Interviewer: The target is tRNA (uridine-5-oxyacetic acid methyl ester) 34 synthase from Salinispira pacifica.

Target sequence: MIKRSVPGYADIIDMIGLFARHYVQHGSNCYDLGASLGAATLAMRRNINVDGVTIHAVDNSADMLKRCGENIQWDQSRTQVELLLGDVEDIQMTDASMVVLNFTLQFIPAKRRQRIVDRIFKALRPGGVCIISEKLVFPQREGQQEVLTHMHLDFKRMQGYSDLEISQKRQSLENVLVSNSSDEIIGMFDNAGFSRSFQWFQYLSFASFFAAKATTHA

Starting minibinder: MDILERMTKKDRHQLASFVKFLMEIPGYDPDDLPKVDMEEFSEEDRKYFKPIKEKLKKNYPELFKNS

Modelled complex:
């Protein structure tokens, strides 16, 4: 039995693939910013059905990109993947139809997150899309954060995690990282100029967002 | 002050790599860094992540405090 501590992760990855099938454009670039082991890159690669596309799997860790490359070599899809050693804050992006920040933005200092979203918007073609997945905070609804925290601990117990594997107190990572609310993510998309943006998924505190750049010229 | 602003770029990247790795494999809890048992990792993963965990704990102990 496969134990999971992050509910909905596989569903997010599956939907990244479906978004790629519908929105990736012929001859364009795709970017997986913070690719890690390549889950989002592979999801896009397996689902893209237009020619001339390159997926840029971006990670600051050469070791992670090596692992990503090993995972890609077992995949039979034809879409080209480039492994790109670089920092998501500095990477030059151009002519993109899809950009993914899959659990990446939360590791960028809060004051610099809007700039990354702005640069994504600039790099996207008309009709291009951005997917952001994040673990959220829920500061505005009475009791919501507490209920979701308790439900996440119960979820882990039902998955077979022992009490040793599960902290009975909230761990310090959540207490020190500046996590976004849903409104903050949507706000960053709106500020950047995306014409459509919304949250499409939530399971416990884990969420994913879709934003599209307009297809028409002003 | 955002702790990520105090961290070097390399250290932020290494934290992100560690947490995202834990998110993608079963049996580990990315929300509880102090409780991650490095002895249960494969030799390859332990060689890579154990020094990272030790450095982050030394330089940014607040990431490893239970509250």
């Amino acid at each position: 039995m496969i134990k999971r501590s992050v509910p909905g992760y596989a569903d997010i990855i599956d939907m990244i693939g479906l978004f790629a099938r519908h929105y990736v454009q012929h001859g364009s670039n795709c970017y997986d910013l913070g690719a890690s082991l390549g889950a989002a890159t592979l999801a896009m690669r397996r689902n893209i059905n237009v020619d001339g596309v390159t997926i840029h799997a971006v990670d600051n860790s050469a070791d992670m990109l090596k692992r990503c490359g090993e995972n890609i070599q077992w995949d039979q899809s034809r879409t080209q993947v480039e492994l790109l050693l670089g920092d998501v804050e500095d990477i030059q992006m151009t002519d993109a139809s899809m950009v993914v920040l899959n659990f990446t933005l939360q590791f960028i200092p809060a004051k610099r997150r809007q700039r990354i979203v702005d640069r994504i918007f600039k790099a996207l073609r008309p009709g291009g899309v951005c997917i952001i997945s994040e673990k959220l905070v829920f500061p505005q609804r009475e009791g919501q954060q507490e209920v979701l925290t308790h439900m996440h601990l119960d979820f882990k117990r039902m998955q077979g995690y022992s009490d040793l594997e599960i902290s009975q107190k909230r761990q310090s990572l959540e207490n020190v990282l500046v996590s976004n609310s849903s409104d903050e993510i949507i706000g960053m998309f709106d500020n950047a100029g995306f014409s459509r943006s919304f949250q499409w998924f939530q399971y416990l505190s884990f969420a994913s967002f879709f934003a599209a750049k307009a297809t028409t010229h002003a | 002050m955002d702790i990520l602003e105090r961290m070097t770029k390399k250290d932020r990247h290494q934290l992100a790599s560690f947490v995202k790795f834990l998110m993608e494999i079963p049996g580990y809890d990315p929300d509880d860094l102090p409780k991650v048992d490095m002895e249960e990792f494969s030799e390859e993963d332990r060689k890579y992540f154990k020094p990272i965990k030790e450095k982050l704990k030394k330089n940014y102990p607040e990431l490893f405090k239970n509250s």

Designer: All the structures here are computational predictions, and each outcome is calculated from their interfaces rather than measured.

Interviewer: What do the binder substitutions F21L, E24M and D29K do?

Designer: The modelled interface deteriorates sharply. In the starting binder, our template, F21 and E24 rest against target L37, E24 hydrogen-bonds to target Y9, and D29 forms a salt bridge with target K156. A lysine facing K156 may be repelled, but the new binder cannot be placed reliably, so that is only an inference.

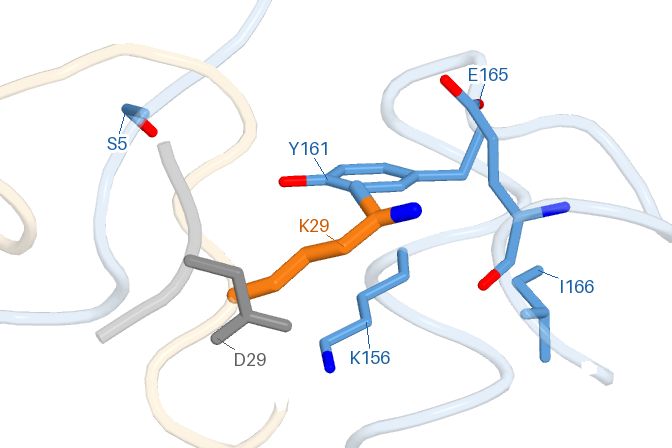
D29K near target S5, K156 and Y161, with the old side chain gray, the new one orange and target residues blue. Only one of the repeated predictions is pictured each time, with dashes for its possible hydrogen bonds; the text goes by what most predictions agree on, which may be fewer bonds.

Interviewer: How about H13R, P26F and D29E?

Designer: The modelled interface is essentially unchanged, so the template stays. Binder R13 gains a salt bridge to target D87, and the longer E29 reaches both K135 and K156 on the target. However, binder F26 only grazes target I2, and binder E24 loses target Y9. Gains and losses may cancel.

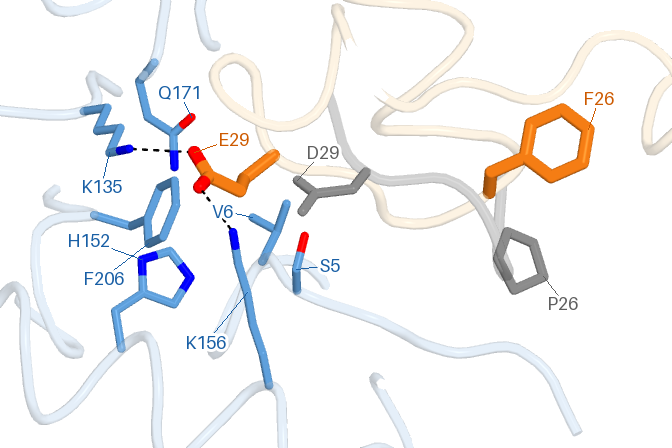
D29E and P26F, with the old binder overlaid on the new pose, and target S5, K135, H152 and K156.

Interviewer: And E5A, E24L and L33Y?

Designer: These make the modelled interface deteriorate badly. Binder A5 gives up contact with target K111, and binder L24 still touches target Y9 but has no side-chain group to hydrogen-bond with it. Binder Y33 gains packing on target L173, yet the combination is dropped.

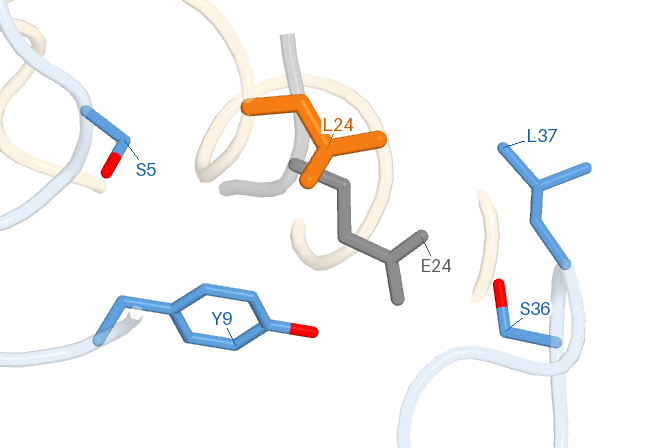
E24L beside target Y9, S36 and L37.

Interviewer: What comes of L4Y, S17M and E24D?

Designer: The modelled interface deteriorates. Binder L4, in the opening loop, sits against target F107, P109 and L177. Tyrosine keeps those contacts and adds hydrogen bonds, while binder M17 settles on target S61 and M64. But binder D2 loses target A110 and V178, and the shorter D24 loses its packing on target Y9 and L37. The bulky ring may displace its loop neighbours.

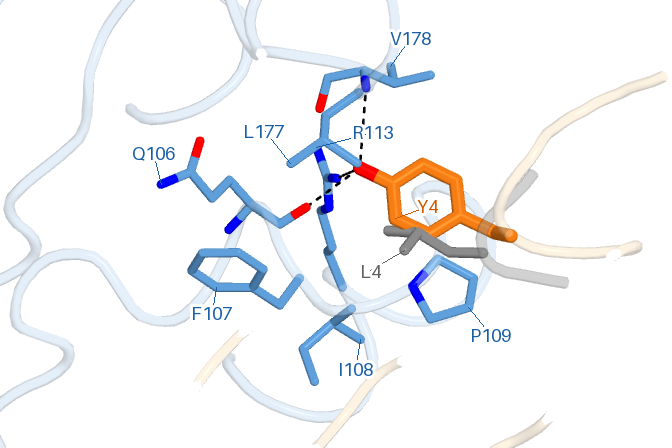
L4Y among target F107, P109, R113 and L177.

Interviewer: What about L4W with H13L?

Designer: Again the modelled interface deteriorates. Binder L13 touches target N60 as the histidine does, but W4 loses target P109, and binder D2 again lets go of target A110 and V178. That suggests large aromatics fit this hydrophobic patch poorly, though neither substitution is isolated.

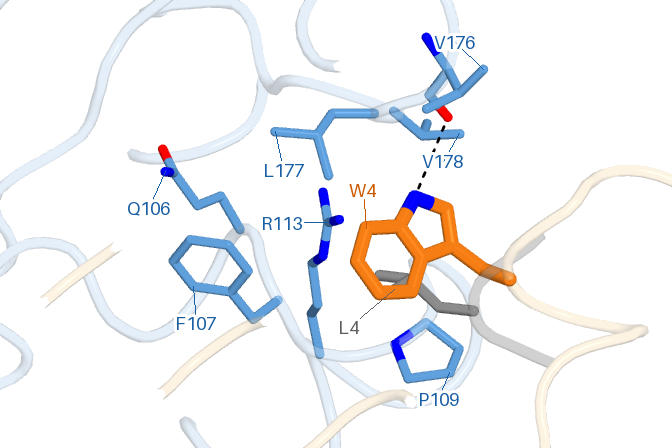
L4W with target F107, P109 and L177.

Interviewer: Suppose the design carries L4R, K9Y and L33E.

Designer: The deterioration in the modelled interface is severe, and no dependable binding arrangement emerges. L4R puts a charge at that hydrophobic patch, and K9Y removes the lysine that pairs with target D87 and D90. Either could be costly; binder L33 has little contact to lose.

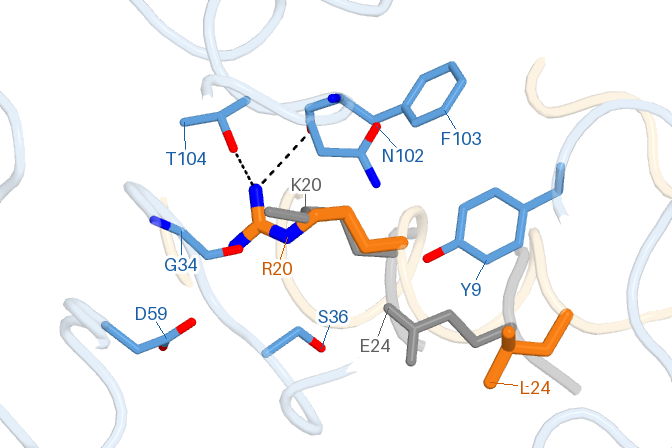
L4R near target P109, R113 and L177.

Interviewer: What happens with A16E, D29E and K35L?

Designer: The modelled interface improves, and this design becomes the template. Binder E16, in the first helix, keeps alanine's contact with target F107 and adds a hydrogen bond to target N60. Binder E29 retains the salt bridge to target K156 and extends to target V6, H152 and F206. In the second helix, L35 lies against target Y161 and E165, where lysine hardly engages the target. D29E also appears in a neutral design, so it cannot take sole credit.

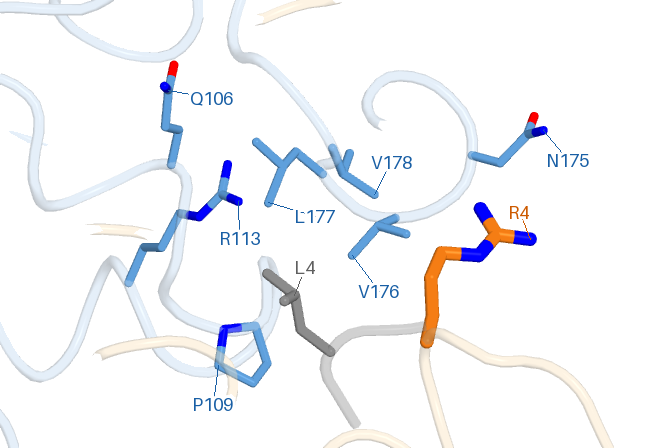

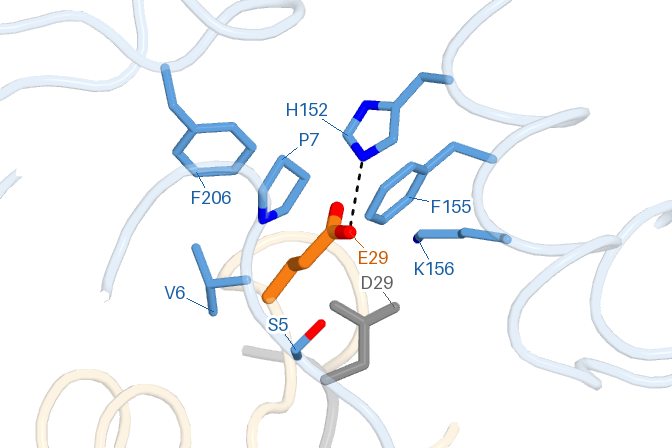

Interviewer: From there, what do L4A, H13K and D31E give?

Designer: A modelled interface that deteriorates. Binder K13 forms a salt bridge with target D87, and E31 adds one with target K156 while leaving target L173. Binder A4 loses leucine's packing on target F107, I108, P109 and L177. The added charge pairs apparently do not repay the lost hydrophobic contact.

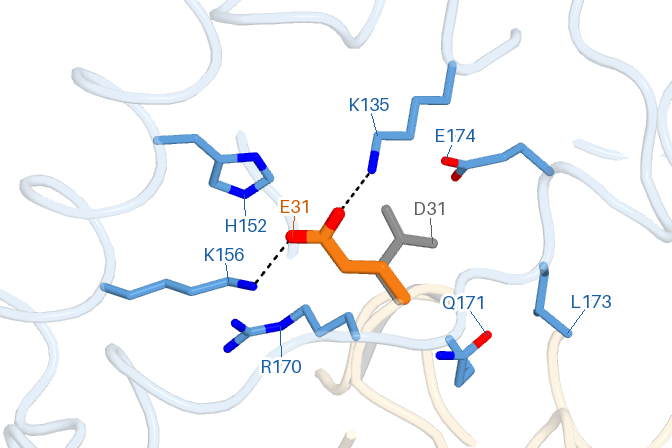
D31E near target K135, K156 and L173.

Interviewer: And D31E paired with G27L?

Designer: Here the modelled interface deteriorates steeply. Binder E31 reaches target H152 and K156, but again leaves L173 and now approaches the like charge of target E174. Binder L27 gains no real packing, and the loop may need glycine's flexibility.

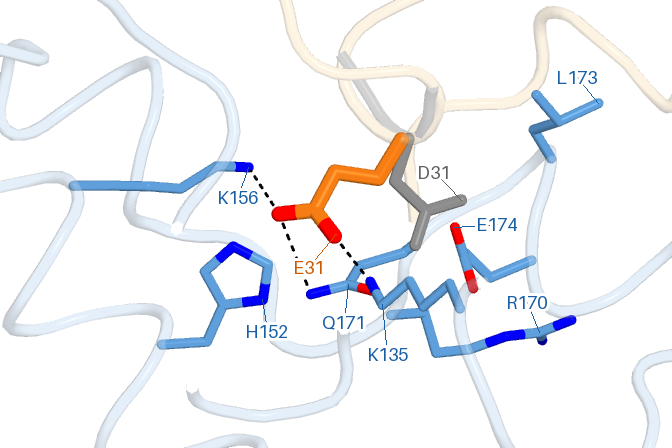
D31E with target K135, H152, K156 and E174.

Interviewer: How do Y28R and L63F fare?

Designer: The modelled interface holds level, and neither is kept. Binder F63 extends leucine's contact with target V176 to L173 and L177. Binder R28 makes a backbone hydrogen bond with target R4 but brings two positive charges together, possibly offsetting that gain.

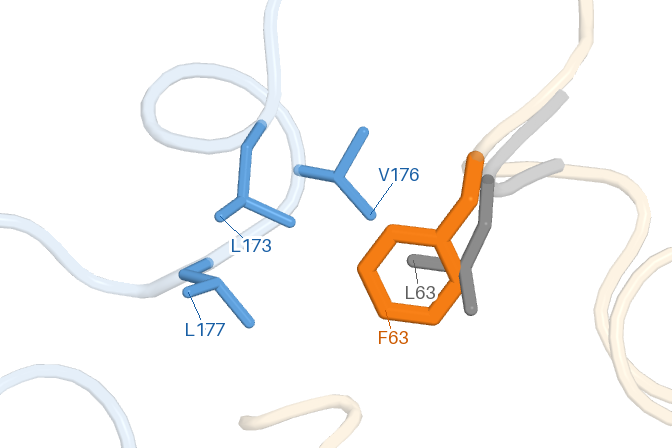
L63F beside target L173, V176 and L177.

Interviewer: What about E16H and P30T?

Designer: There is no appreciable change in the modelled interface, so the template stands. Binder H16 trades the hydrogen bond to target N60 for one to the target F103 backbone, while staying on F107. Binder T30 adds a hydrogen bond to target Y161. Position 16 seems to accept different polar groups.

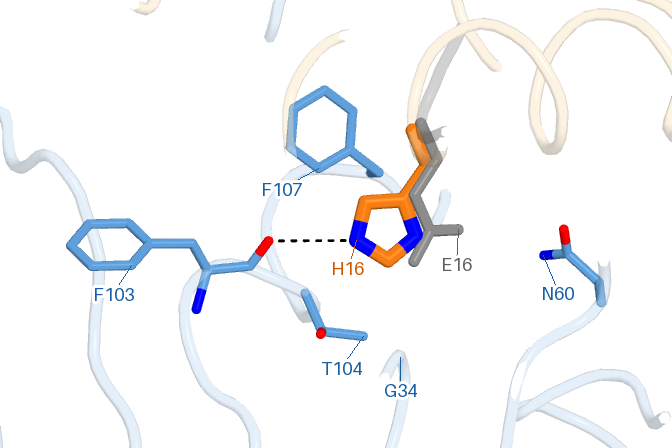
E16H among target N60, F103, T104 and F107.

Interviewer: Take F21T with E29I.

Designer: The modelled interface deteriorates greatly. Binder T21 loses the ring's packing on target L37. Binder I29 still touches target K156, but cannot form the salt bridge or the hydrogen bond to target H152. Both losses plausibly matter.

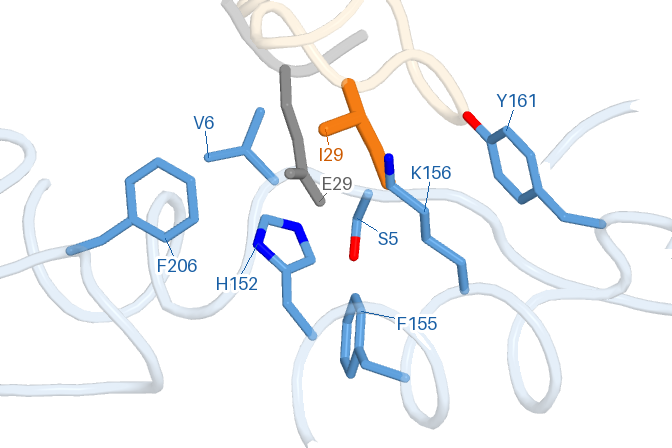
E29I near target H152, K156, Y161 and F206.

Interviewer: And E24K with E44D?

Designer: That pair also brings a large deterioration in the modelled interface. Binder K24 loses glutamate's contacts with target Y9 and S36, and binder F21 and I25 both come off target L37. Binder E44 only brushes target R67 in the template, so the charge reversal at 24 is the likelier cause.

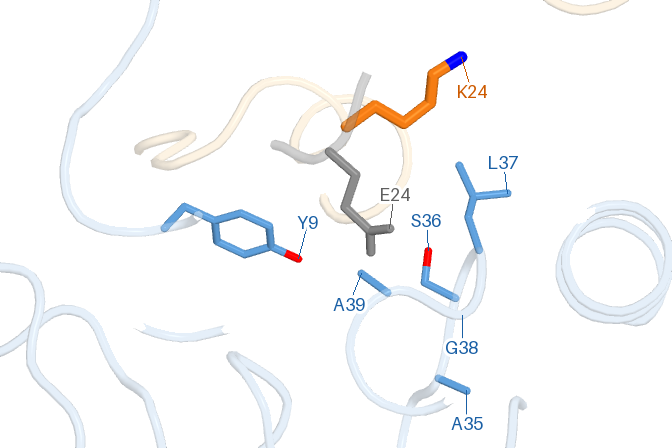
E24K beside target Y9, S36 and L37.

Interviewer: What do P26F and P30L do?

Designer: With these the modelled interface improves, and both enter the template. The two prolines make little contact, whereas binder F26 rests on target I2 and L30 on target L173 and L177. Hydrophobic side chains presumably cover those nonpolar surfaces better. P26F also occurs in a neutral design, which hints at L30 without isolating it.

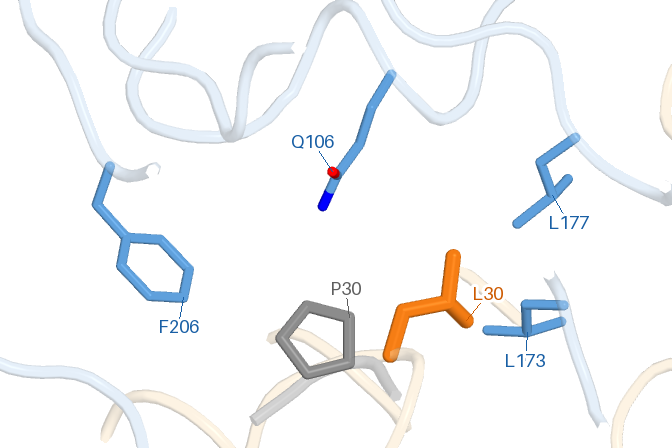
P30L with target Q106, L173, L177 and F206.

Interviewer: How about I25M and K53Y?

Designer: The modelled interface stays much the same, and neither is carried forward. Binder M25 touches target L37 just as isoleucine does, and position 53, in the third helix, makes no consistent target contact with either side chain.

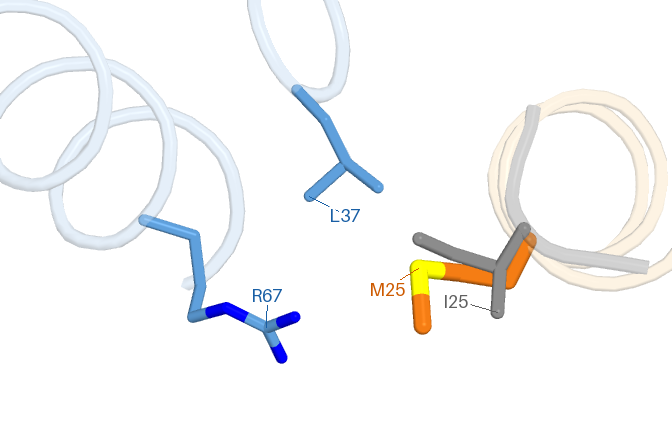
I25M near target L37 and R67.

Interviewer: Which design is best overall?

Designer: The one combining A16E, P26F, D29E, P30L and K35L. Its modelled interface is confidently predicted and greatly improved over the start.

Its sequence: MDILERMTKKDRHQLESFVKFLMEIFGYELDDLPLVDMEEFSEEDRKYFKPIKEKLKKNYPELFKNS

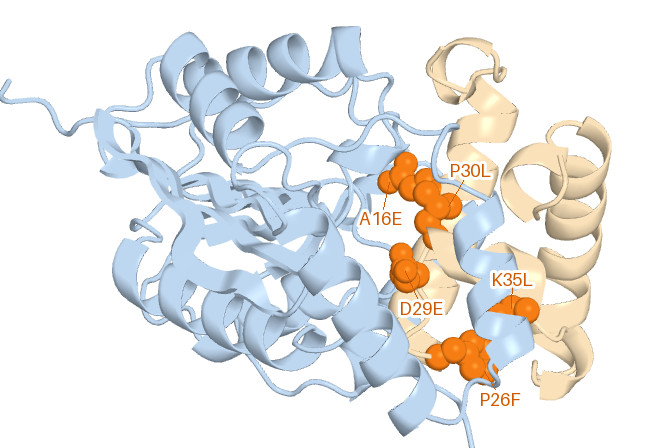
The whole final complex, with the target pale blue, the binder pale orange and the side chains changed from the start as orange spheres.

Interviewer: What does this target want from a binder?

Designer: The predictions favor hydrophobic cover for target F107, P109, L173 and L177, supplied by binder L4, L15, V19 and L30. Binder F21 and I25 cover target L37, while F26 and L35 extend the packing to target I2 and Y161.

Around that, they favor matched polar groups: binder K9 and R12 opposite target D87, D90 and E89, hydrogen-bonding side chains at binder 16 and 20, and acidic E29 and D31 facing the target's K135 and K156 region.

They disfavor replacing binder L4 with something tiny, aromatic or charged, shrinking F21, removing the acid at 29, or lengthening D31. Every design replacing binder E24 also fares worse, although its hydrogen bonds come and go and do not fully explain why. Since the substitutions come in groups, these preferences are inferred from recurring patterns.